# Shaping a nanobody against a cytochrome c domain

The target is a cytochrome c domain-containing protein from an unclassified Nitrospirota bacterium.

Target sequence: MSCSCVSRATAGSALAAGNKAEGAKVYKQQCAACHGDTGKGDGPSAKTLKPAPTNLTDAKLMSSRSDADLAKIVKDGGAKHGKSPLMPGLGATWSKQQMDDMVAHMRDLCKCQGKK

The binder is a nanobody of 125 residues.

Starting sequence: QVQLVESGGGSVQAGGSLRLSCAASGNTSGLRVLGWFRQGPGKEREGVASIDLLTGSIYYTDSVKGRFTISQDNAKNTIYLQMNSLKPEDTAMYFCAGLAFDYVPGQGILARIYWGRGTQVTVSS

This is the structural model for those sequences.
């Protein structure tokens, strides 16, 4: 069906904006097992993890990081950023649009914006 | 499903070496990360080393850098932890852990964490 086509068909600038619905689909597949479907760090695998997965709904914490900071953590993986050694750099192989989609979803989870 | 089996633990004097192995079996096509955690007496489980099987990126916790080396056998879904210059503080149960992306009927591909049962490493002074 047509979800991915919409971002390319409009105005030529749509590729710069993150599509939170697309980010949510990837998040469910790749992040939610640990971070939880709603981002609270309470996924089915979370109780075996130390340190615990970050609560992505924590607006104070998430606002303290820019969108570029979030993208770098997703690209590099958690181990390089003081988080679980089992959090891989999922974004290392993503396009810019895929990364923008994920960041948009993460901002939706916290209901917040990042610092500049 | 993935099963992780550790081996190679044992007792050794301080300054000695041990090599741990972790063999992954089952449906391993979705494995993304393999790594080592440890839990010492009265302590919380901590990450020791890991390798991202797709990118080759390697992590070590600071206390083992320069002494421990993680490596993999490309053909066998096996990782190793070479532990040199062992200290009594390294005494712990060592666990293999893995992140895999598994097919789940009705839900598609989902991330899952797997744990081995652990192998004991004891370093005496």
């Amino acid at each position: 069906m047509s979800c991915s086509c919409v971002s390319r068909a409009t105005a030529g600038s749509a590729l710069a904006a993150g599509n939170k619905a697309e980010g949510a689909k990837v998040y469910k597949q790749q992040c939610a097992a640990c971070h939880g479907d709603t981002g609270k760090g309470d996924g089915p695998s979370a109780k075996t993890l130390k340190p615990a997965p970050t609560n992505l709904t924590d607006a104070k914490l998430m606002s303290s990081r820019s969108d570029a900071d979030l993208a770098k953590i997703v690209k590099d993986g958690g181990a390089k950023h003081g988080k679980s050694p089992l959090m891989p750099g999922l974004g290392a192989t993503w396009s810019k649009q895929q990364m923008d989609d994920m960041v948009a979803h993460m901002r939706d989870l916290c209901k917040c914006q990042g610092k500049k | 499903q993935v099963q992780l089996v550790e081996s190679g633990g044992g007792s050794v004097q301080a300054g000695g070496s041990l090599r741990l192995s972790c063999a992954a079996s089952g449906n391993t096509s979705g494995l993304r990360v393999l790594g080592w955690f440890r839990q010492g007496p009265g302590k919380e489980r901590e990450g020791v080393a890991s390798i991202d099987l797709l990118t080759g990126s390697i992590y070590y916790t600071d206390s083992v850098k320069g002494r421990f080396t993680i490596s993999q056998d490309n053909a066998k879904n096996t990782i190793y932890l070479q532990m040199n210059s062992l200290k009594p503080e390294d005494t712990a149960m060592y666990f293999c852990a893995g992140l895999a992306f598994d097919y789940v009927p009705g839900q598609g591909i989902l991330a899952r964490i797997y744990w081995g049962r652990g192998t004991q490493v004891t370093v005496s002074s």

The site spans helices and loops, including the target's Gln29, Gln30, Thr48 and a nonpolar stretch containing Pro85, Leu86 and Pro88. Numbering runs sequentially along each chain. Every structure and outcome here is a computed prediction, with nothing measured experimentally. Each candidate is compared with the template, the best design so far.

## 1. T55I and Y59W

Is the predicted effect of T55I with Y59W on affinity positive, negative, or null? Positive, so this candidate becomes the template. In CDR2, Ile55 reaches target Ala92, where threonine had no steady partner. Trp59 keeps tyrosine's packing on target Ala79 and Pro85 and adds a hydrogen bond to the Ala79 backbone. Either could outweigh the backbone bond lost between binder Ala111 and target Gln29.

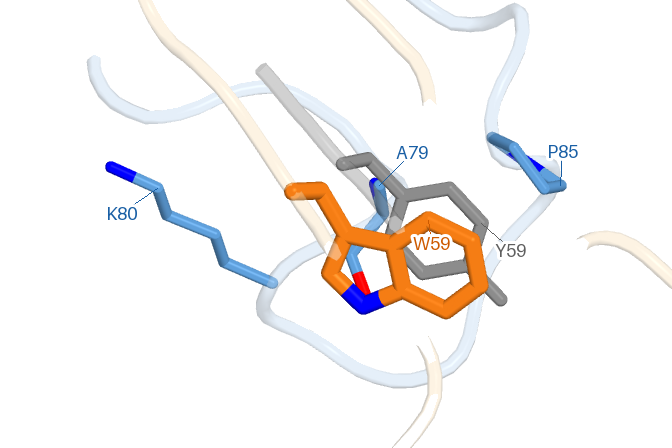
Y59W beside target Ala79, Lys80 and Pro85, with the old side chain gray, the new one orange and target residues blue. Dashes in these pictures mark polar contacts in a single prediction; some don't hold up in repeat predictions, and the text doesn't count them.

## 2. A97G

What happens to predicted affinity when A97G enters CDR3? It rises, and Gly97 stays. Alanine rested against target Leu86, which glycine only grazes, but binder Trp115 now packs there. Binder Ala111 regains its bond to target Gln29, while binder Ser50 loses one to target Pro85. Removing a methyl group may let Leu86 settle in more comfortably.

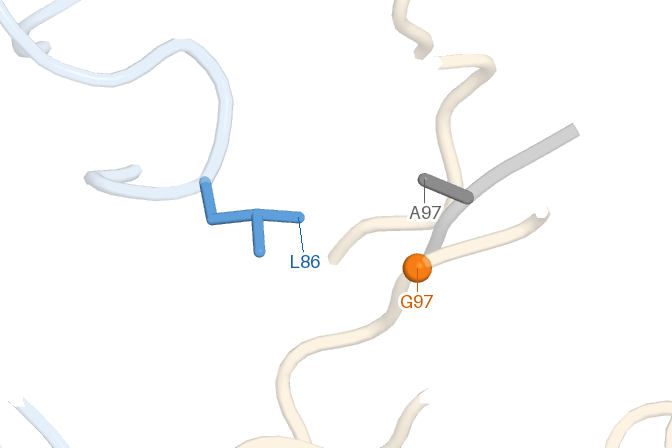
A97G beside target Leu86.

## 3. F101Y

Is the modelled interaction likely to be reinforced by F101Y? No, it is likely left about as is, and the template stands. Both CDR3 rings lie against target Gln30 and Leu90. Tyrosine's hydroxyl adds a bond to the Gln30 backbone, perhaps only repaying the cost of shedding water.

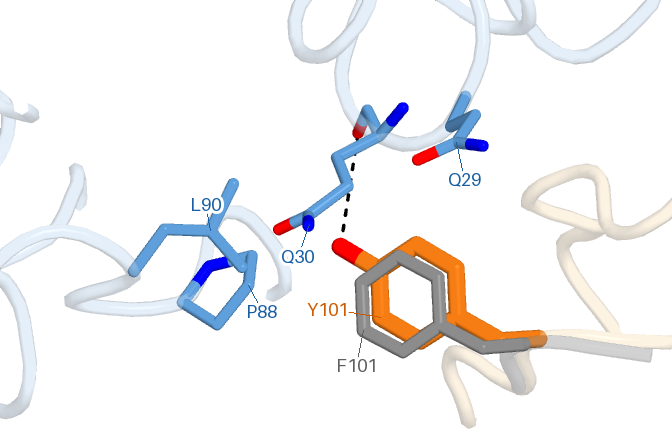
F101Y among target Gln29, Gln30, Pro88 and Leu90.

## 4. G97M and F101W

Do G97M and F101W have a positive, negative, or null effect on predicted affinity? Strongly negative, so neither is kept. Met97 presses on target Leu86, and Trp101 adds target Pro88 to phenylalanine's partners. However, binder Val33 and Ile113 both lose Leu86. The added bulk may displace them, though neither substitution can be singled out.

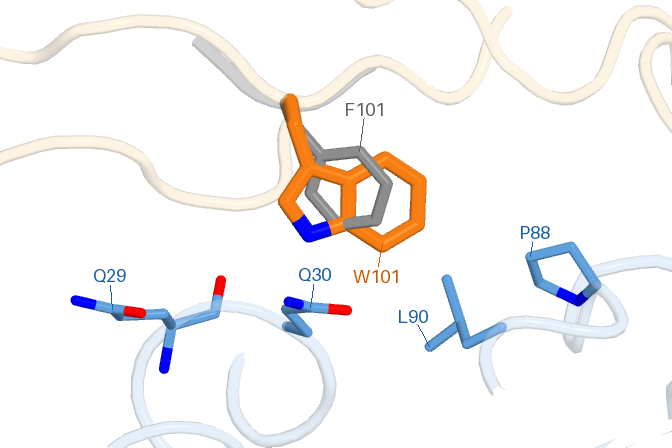
F101W among target Gln29, Gln30, Pro88 and Leu90.

## 5. L54K, F101Y and Q107R

How does predicted affinity respond to L54K, F101Y and Q107R together? It rises, and all three enter the template. Tyr101 again bonds to the backbone of target Gln30. Lys54 in CDR2 gives up leucine's faint touch on target Thr93, and CDR3 position 107 has no steady partner before or after. Elsewhere, binder Asp52 and Ala111 gain bonds to target Gly89 and Ser45. Since F101Y alone was neutral, the added positive charges may matter, but their contacts do not explain how.

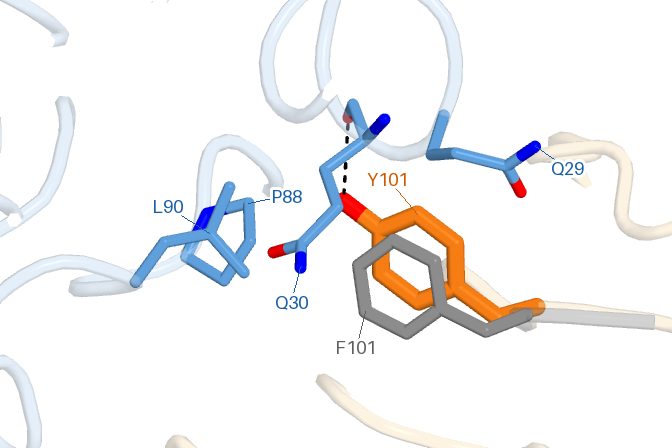
F101Y beside target Gln29, Gln30, Pro88 and Leu90.

## 6. Y101A

Is Y101A likely to strengthen the modelled interaction? No, it likely undermines it severely, and Tyr101 stays. Alanine loses both the bond to target Gln30 and the packing on Gln30 and Leu90. A methyl group seems too short to span the gap that the ring fills.

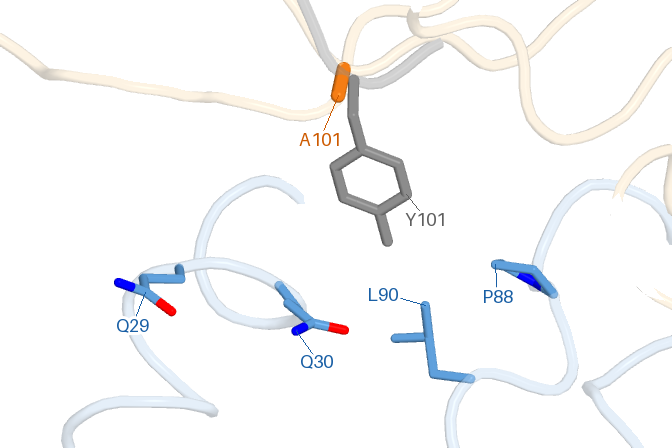
Y101A with target Gln29, Gln30, Pro88 and Leu90.

## 7. I113T

Is the computed effect of I113T on affinity positive, negative, or null? Strongly negative, so the template is unchanged. Ile113 in CDR3 nestles against target Leu49 and Leu86, and threonine trades both for a hydrogen bond to target Thr48. That polar link apparently cannot replace covering two leucines.

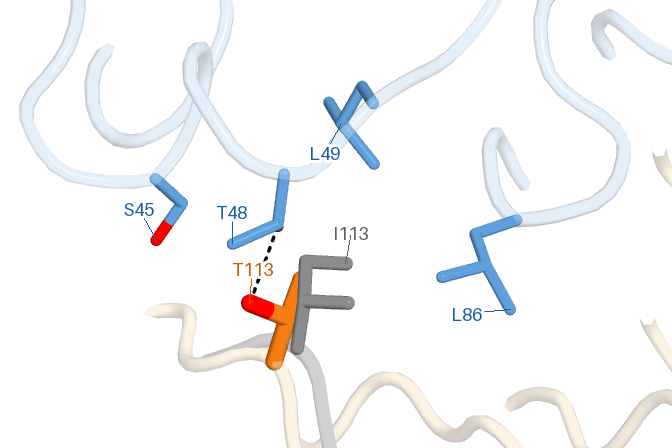
I113T among target Ser45, Thr48, Leu49 and Leu86.

## 8. W59V

What happens to predicted affinity when W59V is introduced? It falls sharply, and Trp59 remains. Valine still meets target Ala79 and Lys80, but loses target Pro85 and has no side-chain donor for the Ala79 backbone. Tryptophan probably suits this spot by combining a broad face with a ring NH.

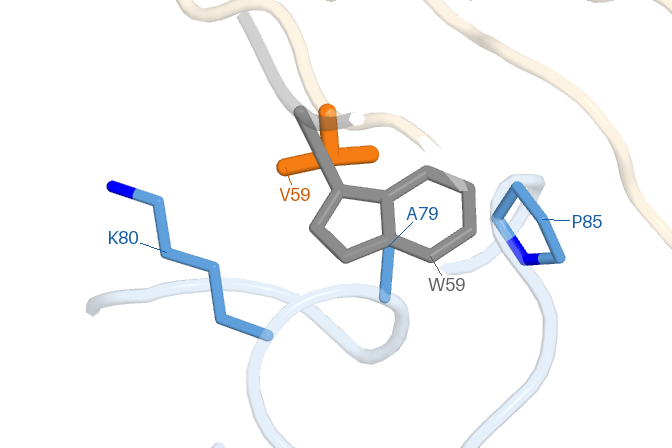
W59V beside target Ala79, Lys80 and Pro85.

## 9. D52Q

Is the modelled interaction likely to be reinforced by D52Q? Yes, and Gln52 joins the template. Aspartate in CDR2 bonded to the backbone of target Gly89. Glutamine keeps that link, adds one to the backbone of target Asp76, and lies against target Pro88, although binder Arg32 lets go of Pro88 and Gly89. A longer, neutral amide that both donates and accepts hydrogen bonds plausibly bridges these backbones better.

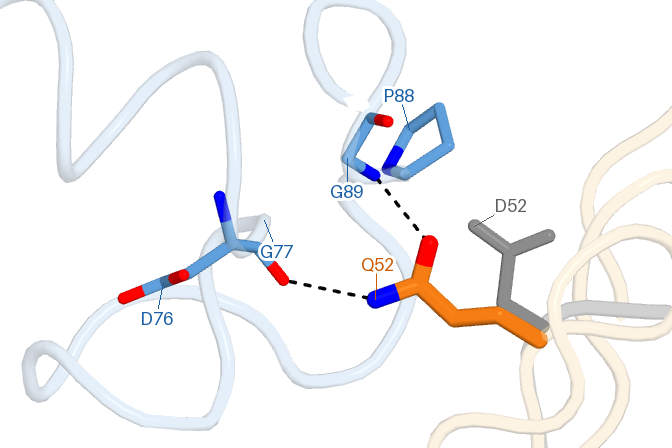
D52Q among target Asp76, Gly77, Pro88 and Gly89.

## 10. I55F, I109R and R112D

Are I55F, I109R and R112D together positive, negative, or null for predicted affinity? Strongly negative, and all are discarded. Phe55 rests on target Thr93 instead of Ala92. In CDR3, position 109 only brushes the target around Gln29, and position 112 only brushes target Ser45, before and after. The displaced packing or altered charges could be responsible, but the contacts cannot say which.

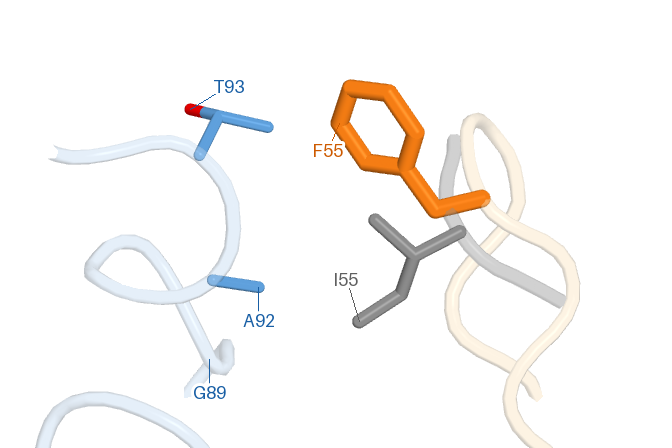
I55F near target Gly89, Ala92 and Thr93.

## 11. V33F

What does V33F do to predicted affinity? It falls steeply, so Val33 is retained. This CDR1 valine fits against target Leu86 and Pro88, whereas phenylalanine yields no reliable model of the complex. The ring is probably too large for the space.

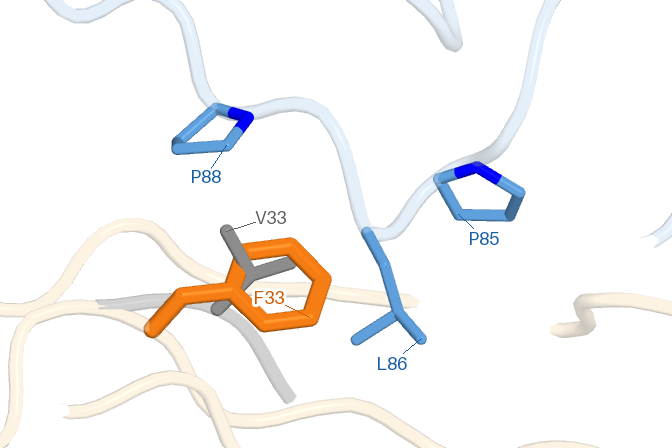
V33F with target Pro85, Leu86 and Pro88.

## 12. Y101N

Is Y101N likely to reinforce the modelled interaction? No, it likely weakens it greatly, and the template holds. Asparagine still hydrogen-bonds to target Gln30 but loses tyrosine's packing on Gln30 and Leu90. Alongside the alanine and phenylalanine results, this suggests the ring matters more than the bond.

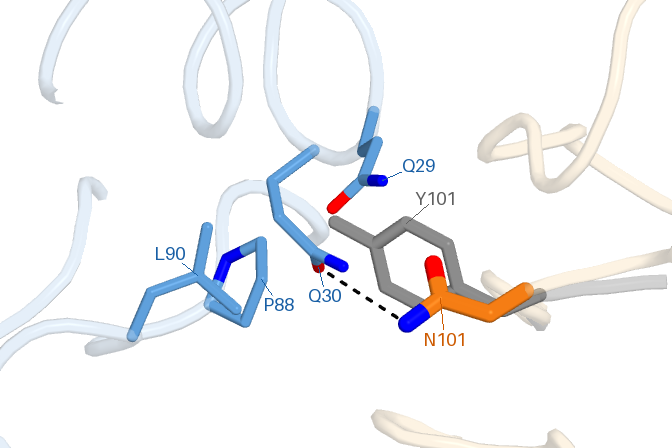
Y101N among target Gln29, Gln30, Pro88 and Leu90.

## 13. S50T, L99I and R112S

Is the predicted effect of S50T, L99I and R112S positive, negative, or null? Strongly negative, so none carries forward. Thr50 in CDR2 sits more firmly on target Pro85 than serine did. In CDR3, Ile99 keeps target Leu86 but loses leucine's contact with Pro88, and Ser112 gives up a glancing touch on target Ser45. Isoleucine's earlier branching may fit poorly, though the substitutions cannot be separated.

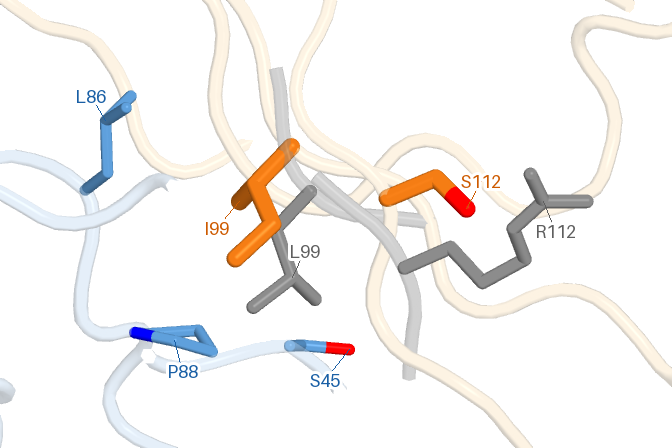
L99I and R112S with target Ser45, Leu86 and Pro88.

## 14. G97N

Where does predicted affinity go with G97N? It drops sharply, and Gly97 stays. Glycine just skims target Leu86, while asparagine leaves the complex without a dependable predicted arrangement. A larger, polar group likely crowds this nonpolar spot.

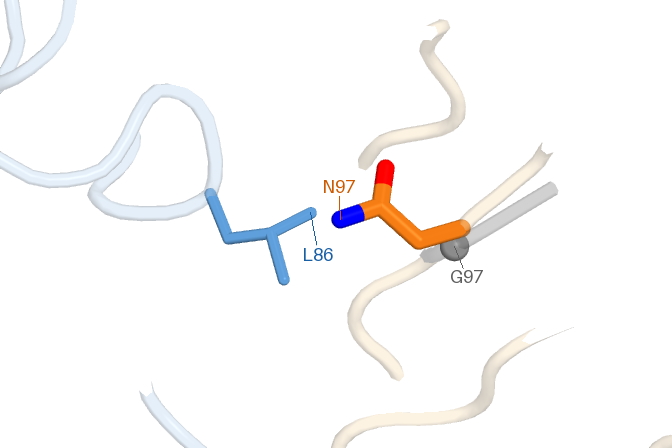
G97N beside target Leu86.

## 15. W59Y, G97A and Y101F

Are W59Y, G97A and Y101F likely to reinforce the modelled interaction? No, they likely undermine it heavily and are dropped. They remove the groups that bond to the backbones of target Ala79 and Gln30 and return a methyl beside target Leu86. No trustworthy complex emerges. All three residues were in the starting design, so their value may depend on what has changed around them.

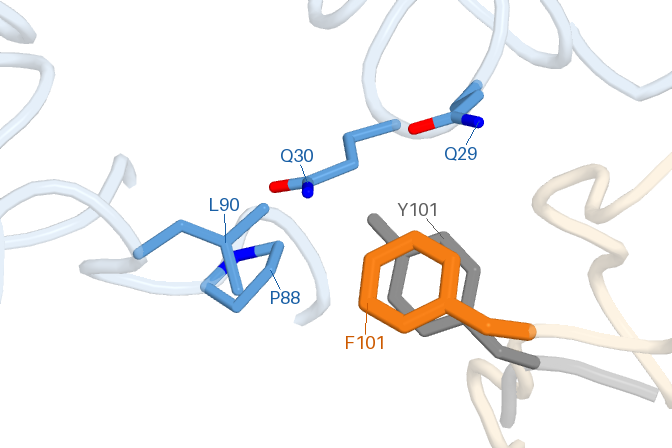
Y101F with target Gln29, Gln30, Pro88 and Leu90.

## 16. L110A

Is the effect of L110A on predicted affinity positive, negative, or null? Positive, and this candidate becomes the template. Leu110 in CDR3 packed against target Ala33, while alanine only brushes Ala33 and Gln29. Binder Arg107 now forms a salt bridge with target Asp37, so trimming the leucine may give it room to approach.

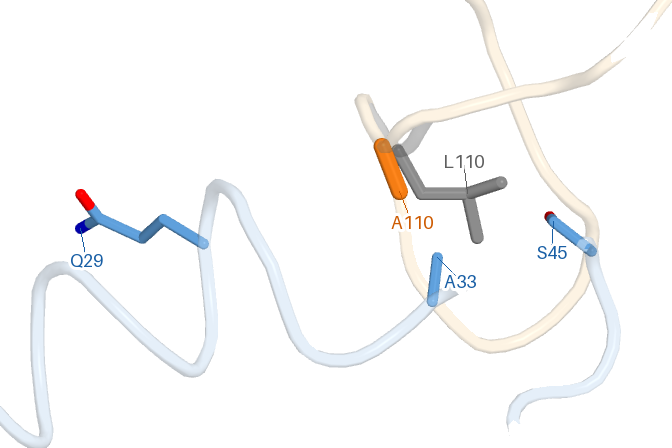
L110A near target Gln29, Ala33 and Ser45.

## What this target wants

The best design carries D52Q, L54K, T55I, Y59W, A97G, F101Y, Q107R and L110A. It is predicted to bind far better than the start, with a confidently modelled interface.

Final sequence: QVQLVESGGGSVQAGGSLRLSCAASGNTSGLRVLGWFRQGPGKEREGVASIQLKIGSIWYTDSVKGRFTISQDNAKNTIYLQMNSLKPEDTAMYFCGGLAYDYVPGRGIAARIYWGRGTQVTVSS

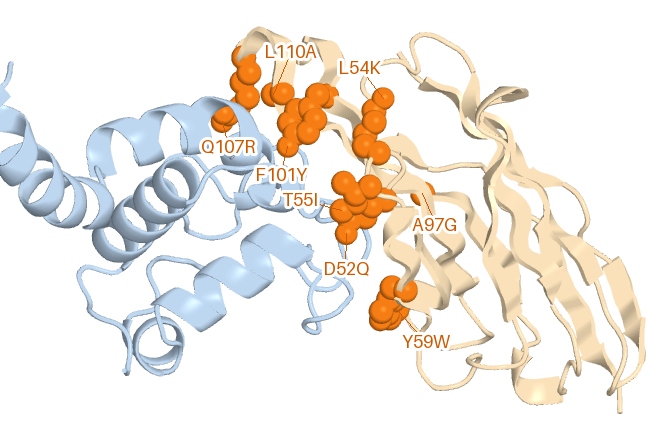
The final complex, with the target pale blue, the binder pale orange and side chains that differ from the start as orange spheres.

The predictions favor a snug nonpolar cradle for target Pro85, Leu86 and Pro88, built from binder Val33, Phe37, Leu99, Ile113 and Trp115, with glycine leaving room at position 97. Around it, they favor binder side chains that both pack and bond to target backbone: Gln52 at Asp76 and Gly89, Trp59 at Ala79, and Tyr101 at Gln30, where phenylalanine alone did about as well.

At the rim, the model pairs binder Ile55 with target Ala92, binder Glu44 with target Lys50, and binder Arg107 with target Asp37, apparently helped by a small residue at 110. The predictions disfavor added bulk at binder positions 33 and 97, small replacements for the rings at 59 and 101, and trading nonpolar packing for a lone hydrogen bond at 101 or 113.